User: The target is the seed-plant ribosomal protein uS7m: MGDFDGEQKELIKKLVNFRMIDGKRTRVRAIVYKTFHRLARTERDVIKLMVDAVDNIKPICEVVKVGVAGTIYDVPGIVARDRQQTLAIRWILGAAFKRRISYRISLEKCSFAEILDAYRKRGISRKRRENLHGLASTNRSFAHFRWW
My starting design is a 94-residue minibinder: NSAEEELEDLIMAIDFLLALYMALAEKDPEKAKLPEEVFQVIYEANIKIIEKMKEGEPKKAIEEAEKVIIVLAKLVNDEISYEEFKEEVEKIVQ

Predicted structure:
Amino acid sequence: MGDFDGEQKELIKKLVNFRMIDGKRTRVRAIVYKTFHRLARTERDVIKLMVDAVDNIKPICEVVKVGVAGTIYDVPGIVARDRQQTLAIRWILGAAFKRRISYRISLEKCSFAEILDAYRKRGISRKRRENLHGLASTNRSFAHFRWW
Amino acid sequence: NSAEEELEDLIMAIDFLLALYMALAEKDPEKAKLPEEVFQVIYEANIKIIEKMKEGEPKKAIEEAEKVIIVLAKLVNDEISYEEFKEEVEKIVQ
């Protein structure tokens, strides 16, 4: 695999390609990329696990409440790509915290367990994604009310 | 982009680095020490940063989030100790 490290760099770049990158906050961007490049060489399995876990949790669709002639509808819509990543990471950490409360075990073990579950397309975060997509599918007839 | 969208992106970066630190701590405890304490420091910092956005200080919230990313990245890279990390983050979000 001649471009093996290049593929990991592309995955990491994709994962941290958030809105602040376009010439703003160049110092922060450089530090984050340096961190991920170093870890992609020394902790490759962790980086790949996290990238895959986030990809498995990202919601594609959601519903937004829209008022039309005095009536509020749950209108399905596509989630913006950088918001997809934000939601996925937030859901994984939130699920880890919830797991810690339930089982009273260390937070790093809970976090790793949730990441592993996400990688396997299971767990609280994955179920949340599936529920959200189900809701969007149920309300698909309201899609023409999208103003965005 | 609105200030809220910019802060959301920065908090996502913080949360990702935190999740990475948690995973490293489980895999290699020698390289990521005191993971629960690190989590707590970041959790409290995020709350304070978000509160500043809600209180009408969006530039300050964004600047603090940027600085927290830098300090957390140093911790993830094993460039500073937990004590240095805690002191710097708490100073940033005062």
How does it sit?

Expert: Binder helix 1 lays F16 and L20 against a hydrophobic patch around target F36 and M50. Helix 2 reaches target L107, while helix 3 runs along target V28, I31 and T35. All structures and outcomes here are computed, so each verdict reflects a predicted interface rather than a measured affinity.

User: What about D to F at position 15, F to L at 16 and E to R at 26, all in binder helix 1?

Expert: The predicted effect is negative. F15 adds target F97, but the smaller L16 loses target M50 and I89, and R26 leaves target K109, possibly through charge repulsion.

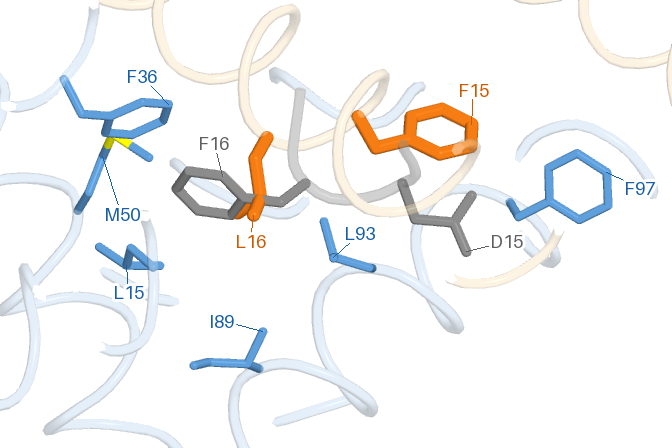
Binder F to L at 16 and D to F at 15 (old gray, new orange) beside target F36, M50 and F97 (blue). Dashes in these pictures mark polar contacts in a single prediction; the text counts only contacts that most of the models share.

User: And D to H at position 15, K to A at 27 and I to E at 70?

Expert: This variant is superior by the score and becomes the baseline. The binder shifts, and H15 hydrogen-bonds to the backbone of target L93. Position 27 gives up its salt bridge to target D45, while E70 in helix 3 forms one with target R27. No single replacement can be credited.

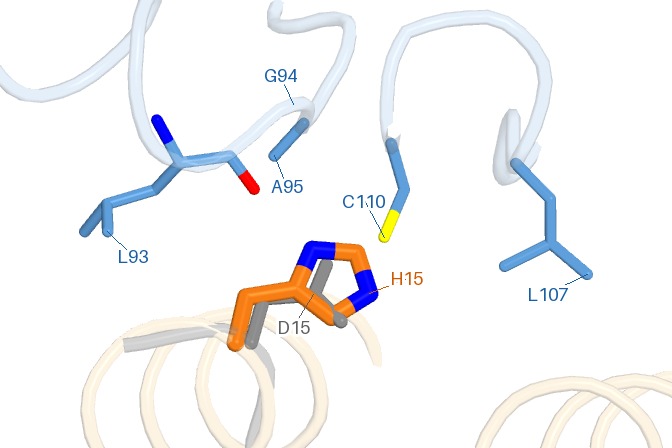
D to H at 15, with the old binder overlaid on the new pose, near target L93 and G94.

User: What of D to L at position 9, A to E at 13, F to W at 16 and E to P at 70?

Expert: Predicted binding is far weaker, with no reliable placement. Previously, A13 lay near target V28 and V32, and F16 sat among hydrophobic side chains. Added charge and bulk may fit badly there, and proline may disrupt helix 3.

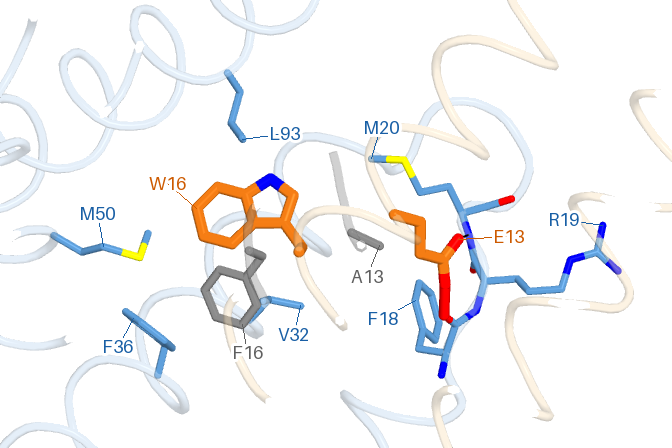
F to W at 16 and A to E at 13, with target M20, V32 and F36.

User: How about I to W at position 50, in helix 2?

Expert: It is inferior by the score. The larger ring trades target I105 for I101, perhaps a poorer fit in this pose.

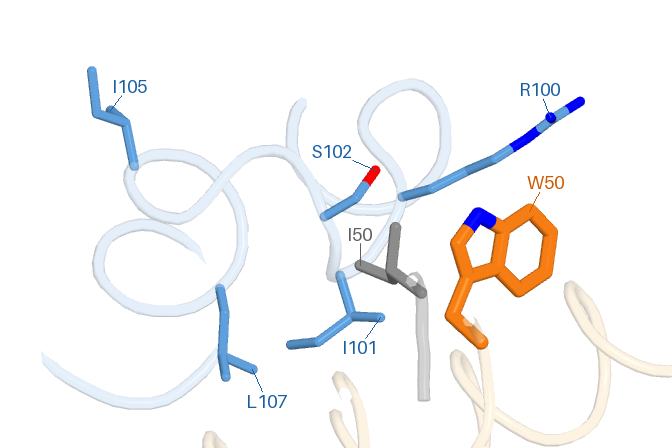
I to W at 50, beside target I101 and I105.

User: Suppose I to W at position 50 comes with L to Y at 10, H to D at 15 and F to L at 16?

Expert: Predicted binding is stronger, and all four enter the baseline. The binder repositions, with W50 against target Y103. D15 exchanges histidine's backbone bond for a salt bridge to target R100 and a hydrogen bond to target S111. Y10 keeps target R25 and V28, while L16 retains target V32 and L93 but releases F36. W50 and L16 both appeared in inferior variants, so context probably matters.

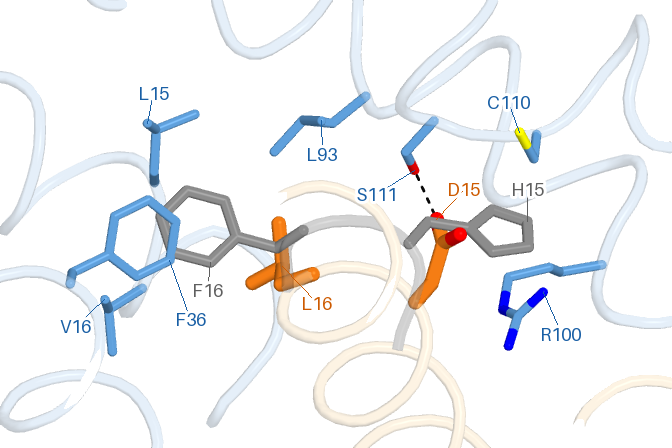
F to L at 16 and H to D at 15, with target L93, R100 and S111.

User: What does A to K at position 27 do?

Expert: Its predicted effect is positive, so the baseline regains the starting lysine. Alanine only grazed target D45 and V46; lysine rests against both and reaches target L49. Its length, and its positive charge near an aspartate, plausibly help.

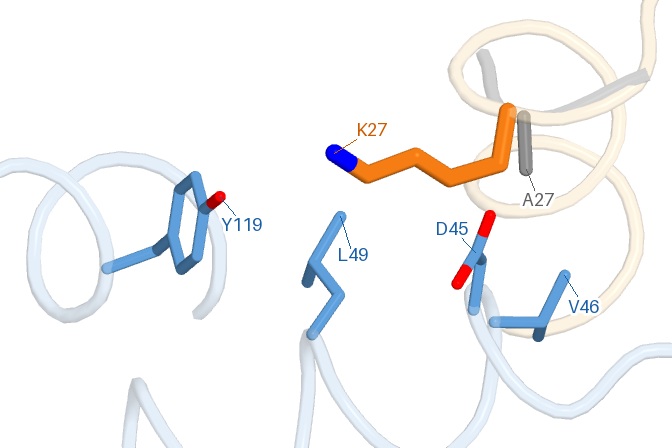
A to K at 27, beside target D45, V46 and L49.

User: And E to R at position 8, I to R at 11 and E to D at 36?

Expert: The variant is far inferior by the score, and its placement is uncertain. E8 had paired with target R19, and I11 lay near target R100, so the new arginines may be repelled. E36 only brushed target L107.

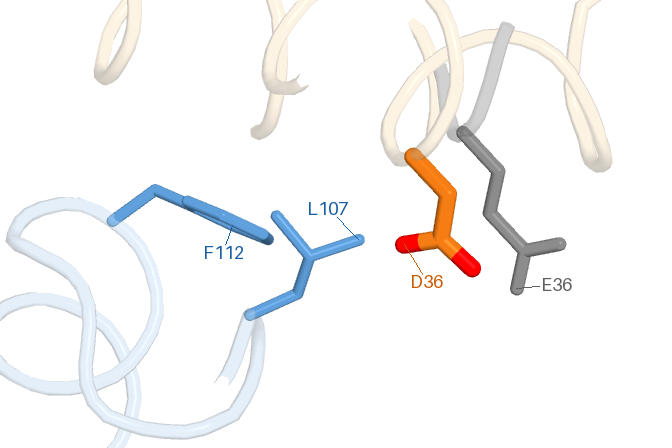
E to D at 36, with target L107 and F112.

User: What about L to W at position 20, F to Y at 39 and W to I at 50?

Expert: Predicted binding is weaker. W20 spreads further across the hydrophobic patch, but Y39 leaves target I105, S106 and L107 for F112, and I50 leaves target Y103 for R100. Loosening helix 2 from that loop may outweigh the added packing.

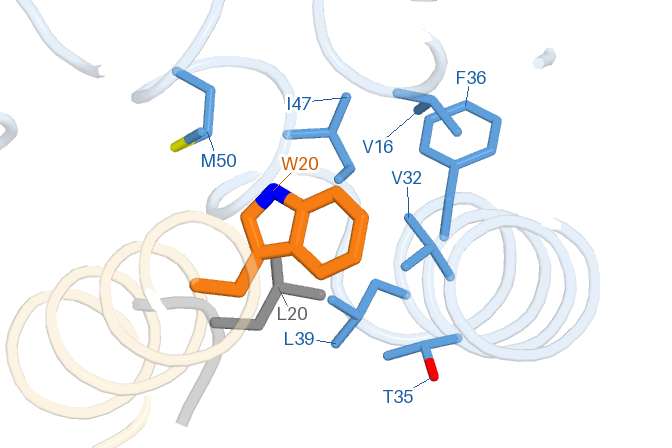
L to W at 20, among target V32, F36, L39 and M50.

User: And L to Y at position 20 alone?

Expert: The predicted effect is strongly negative. Tyrosine keeps target F36, L39 and M50 and adds V46 and I47, but the binder moves, and its M12 loses target R19 and F97. The bulkier ring may push helix 1 out of position.

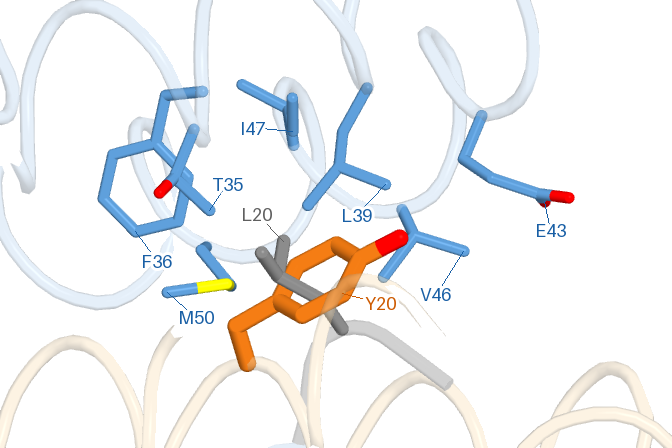
L to Y at 20, among target F36, V46, I47 and M50.

User: How do D to Q at position 9, A to K at 19 and N to E at 77 fare?

Expert: Together they give much weaker predicted binding. Neutral Q9 loses the salt bridges to target R19 and R25. K19 leaves target F112 and brings a charge against hydrophobic target I92, L93 and I115. Either could hurt, as could E77, despite its salt bridge to target R38.

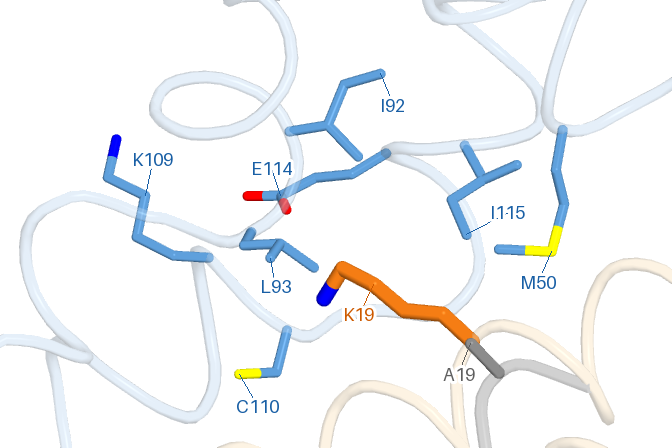
A to K at 19, near target I92, L93 and I115.

User: What about just N to E at position 77, in helix 3?

Expert: That is far inferior by the score. Asparagine hydrogen-bonded to target T35 and R38; glutamate keeps the T35 bond and forms salt bridges with target K34 and R38. Some packing disappears elsewhere, but the local contacts do not explain the drop.

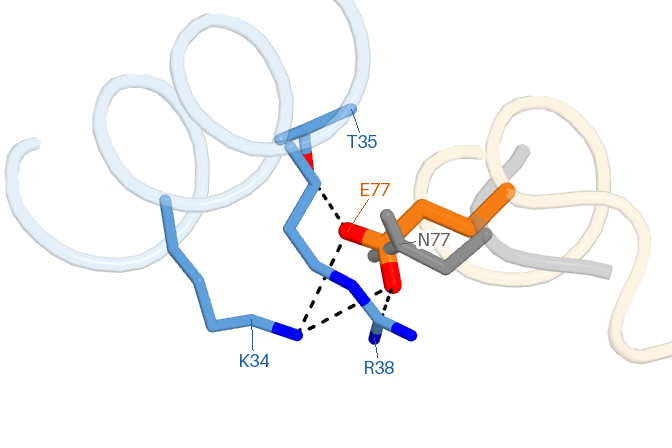
N to E at 77, beside target K34, T35 and R38.

User: And L to V at position 20, L to I at 24, F to M at 39 and E to Q at 70?

Expert: Predicted binding is much weaker. V20 keeps leucine's partners, but I24 loses target L39 and E43, M39 trades target I105 for C110, and uncharged Q70 forfeits the salt bridge to target R27. Their separate costs are unknown.

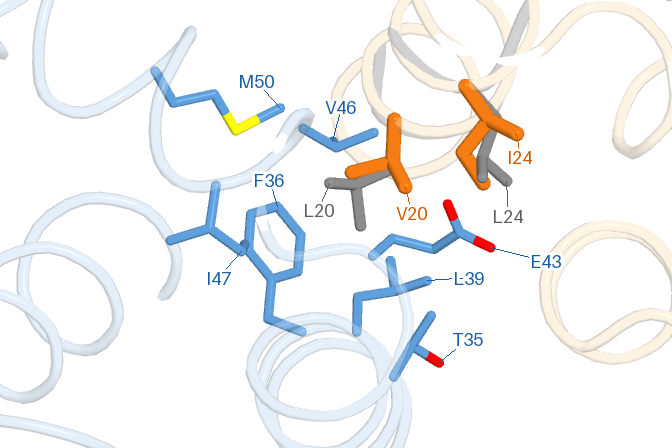
L to V at 20 and L to I at 24, with target F36, L39 and V46.

User: What happens with L to V at position 17?

Expert: The predicted effect is about neutral, and the baseline keeps leucine. The shorter valine holds target V32 but loses T35, suggesting some tolerance here.

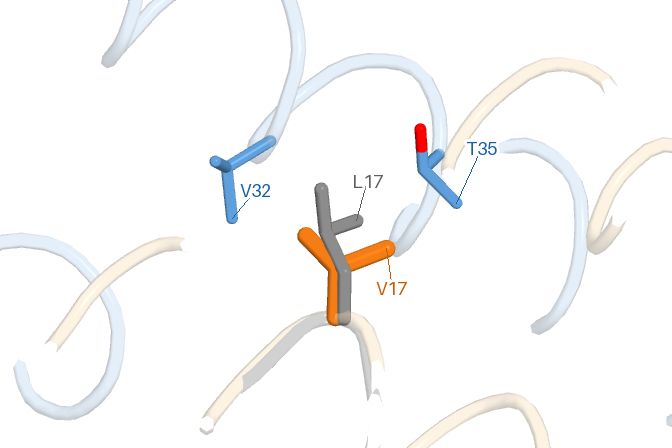
L to V at 17, beside target V32 and T35.

User: How about A to G at position 23, Y to F at 43 and N to G at 77?

Expert: Their predicted effect is sharply negative. In a shifted pose, G23 only skims target F112, F43 loses target I105, and G77 has just a backbone hydrogen bond to target R38. The glycines may also destabilize their helices.

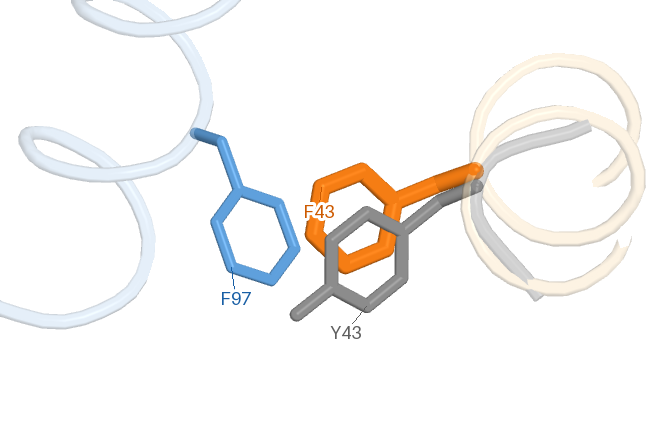
Y to F at 43, with the old binder overlaid on the new pose, near target F97.

User: And D to K at position 28, in the loop after helix 1?

Expert: Predicted binding is essentially unchanged, so aspartate stays. Lysine turns a like-charge encounter with target E43 into a salt bridge; the contacts leave the lack of benefit unexplained.

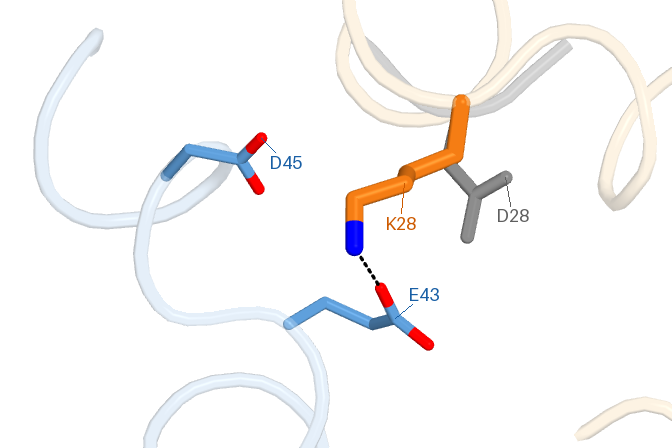
D to K at 28, near target E43 and D45.

User: Which design is best overall?

Expert: The current baseline: NSAEEELEDYIMAIDLLLALYMALAEKDPEKAKLPEEVFQVIYEANIKIWEKMKEGEPKKAIEEAEKVIEVLAKLVNDEISYEEFKEEVEKIVQ
Far superior to the start by the score, with a confidently predicted interface, it carries L to Y at position 10, F to L at 16, I to W at 50 and I to E at 70.

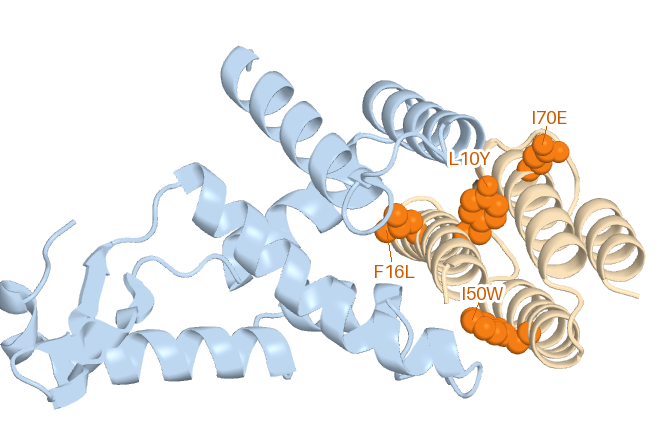
The final complex, target pale blue and binder pale orange, with side chains differing from the start as orange spheres.

User: What does this target want from a binder?

Expert: The predictions favor a hydrophobic face on helix 1, with M12, L16, L24 and especially L20, which meets target F36, L39 and M50. Around it they favor acidic side chains: E8 and D9 facing target R19, D15 facing target R100, and E70 facing target R27. Aromatic F39, Y43 and W50 line the target loop from Y103 to L107, though tryptophan's value appears to depend on the pose.

Much of this rests on grouped replacements. The clearest single-position preferences are leucine over tyrosine at 20, long, positive lysine over alanine at 27, and neutral, hydrogen-bonding asparagine over glutamate at 77. More tentatively, the predictions disfavor arginines facing target arginines, charges against hydrophobic patches, and glycine or proline within helices.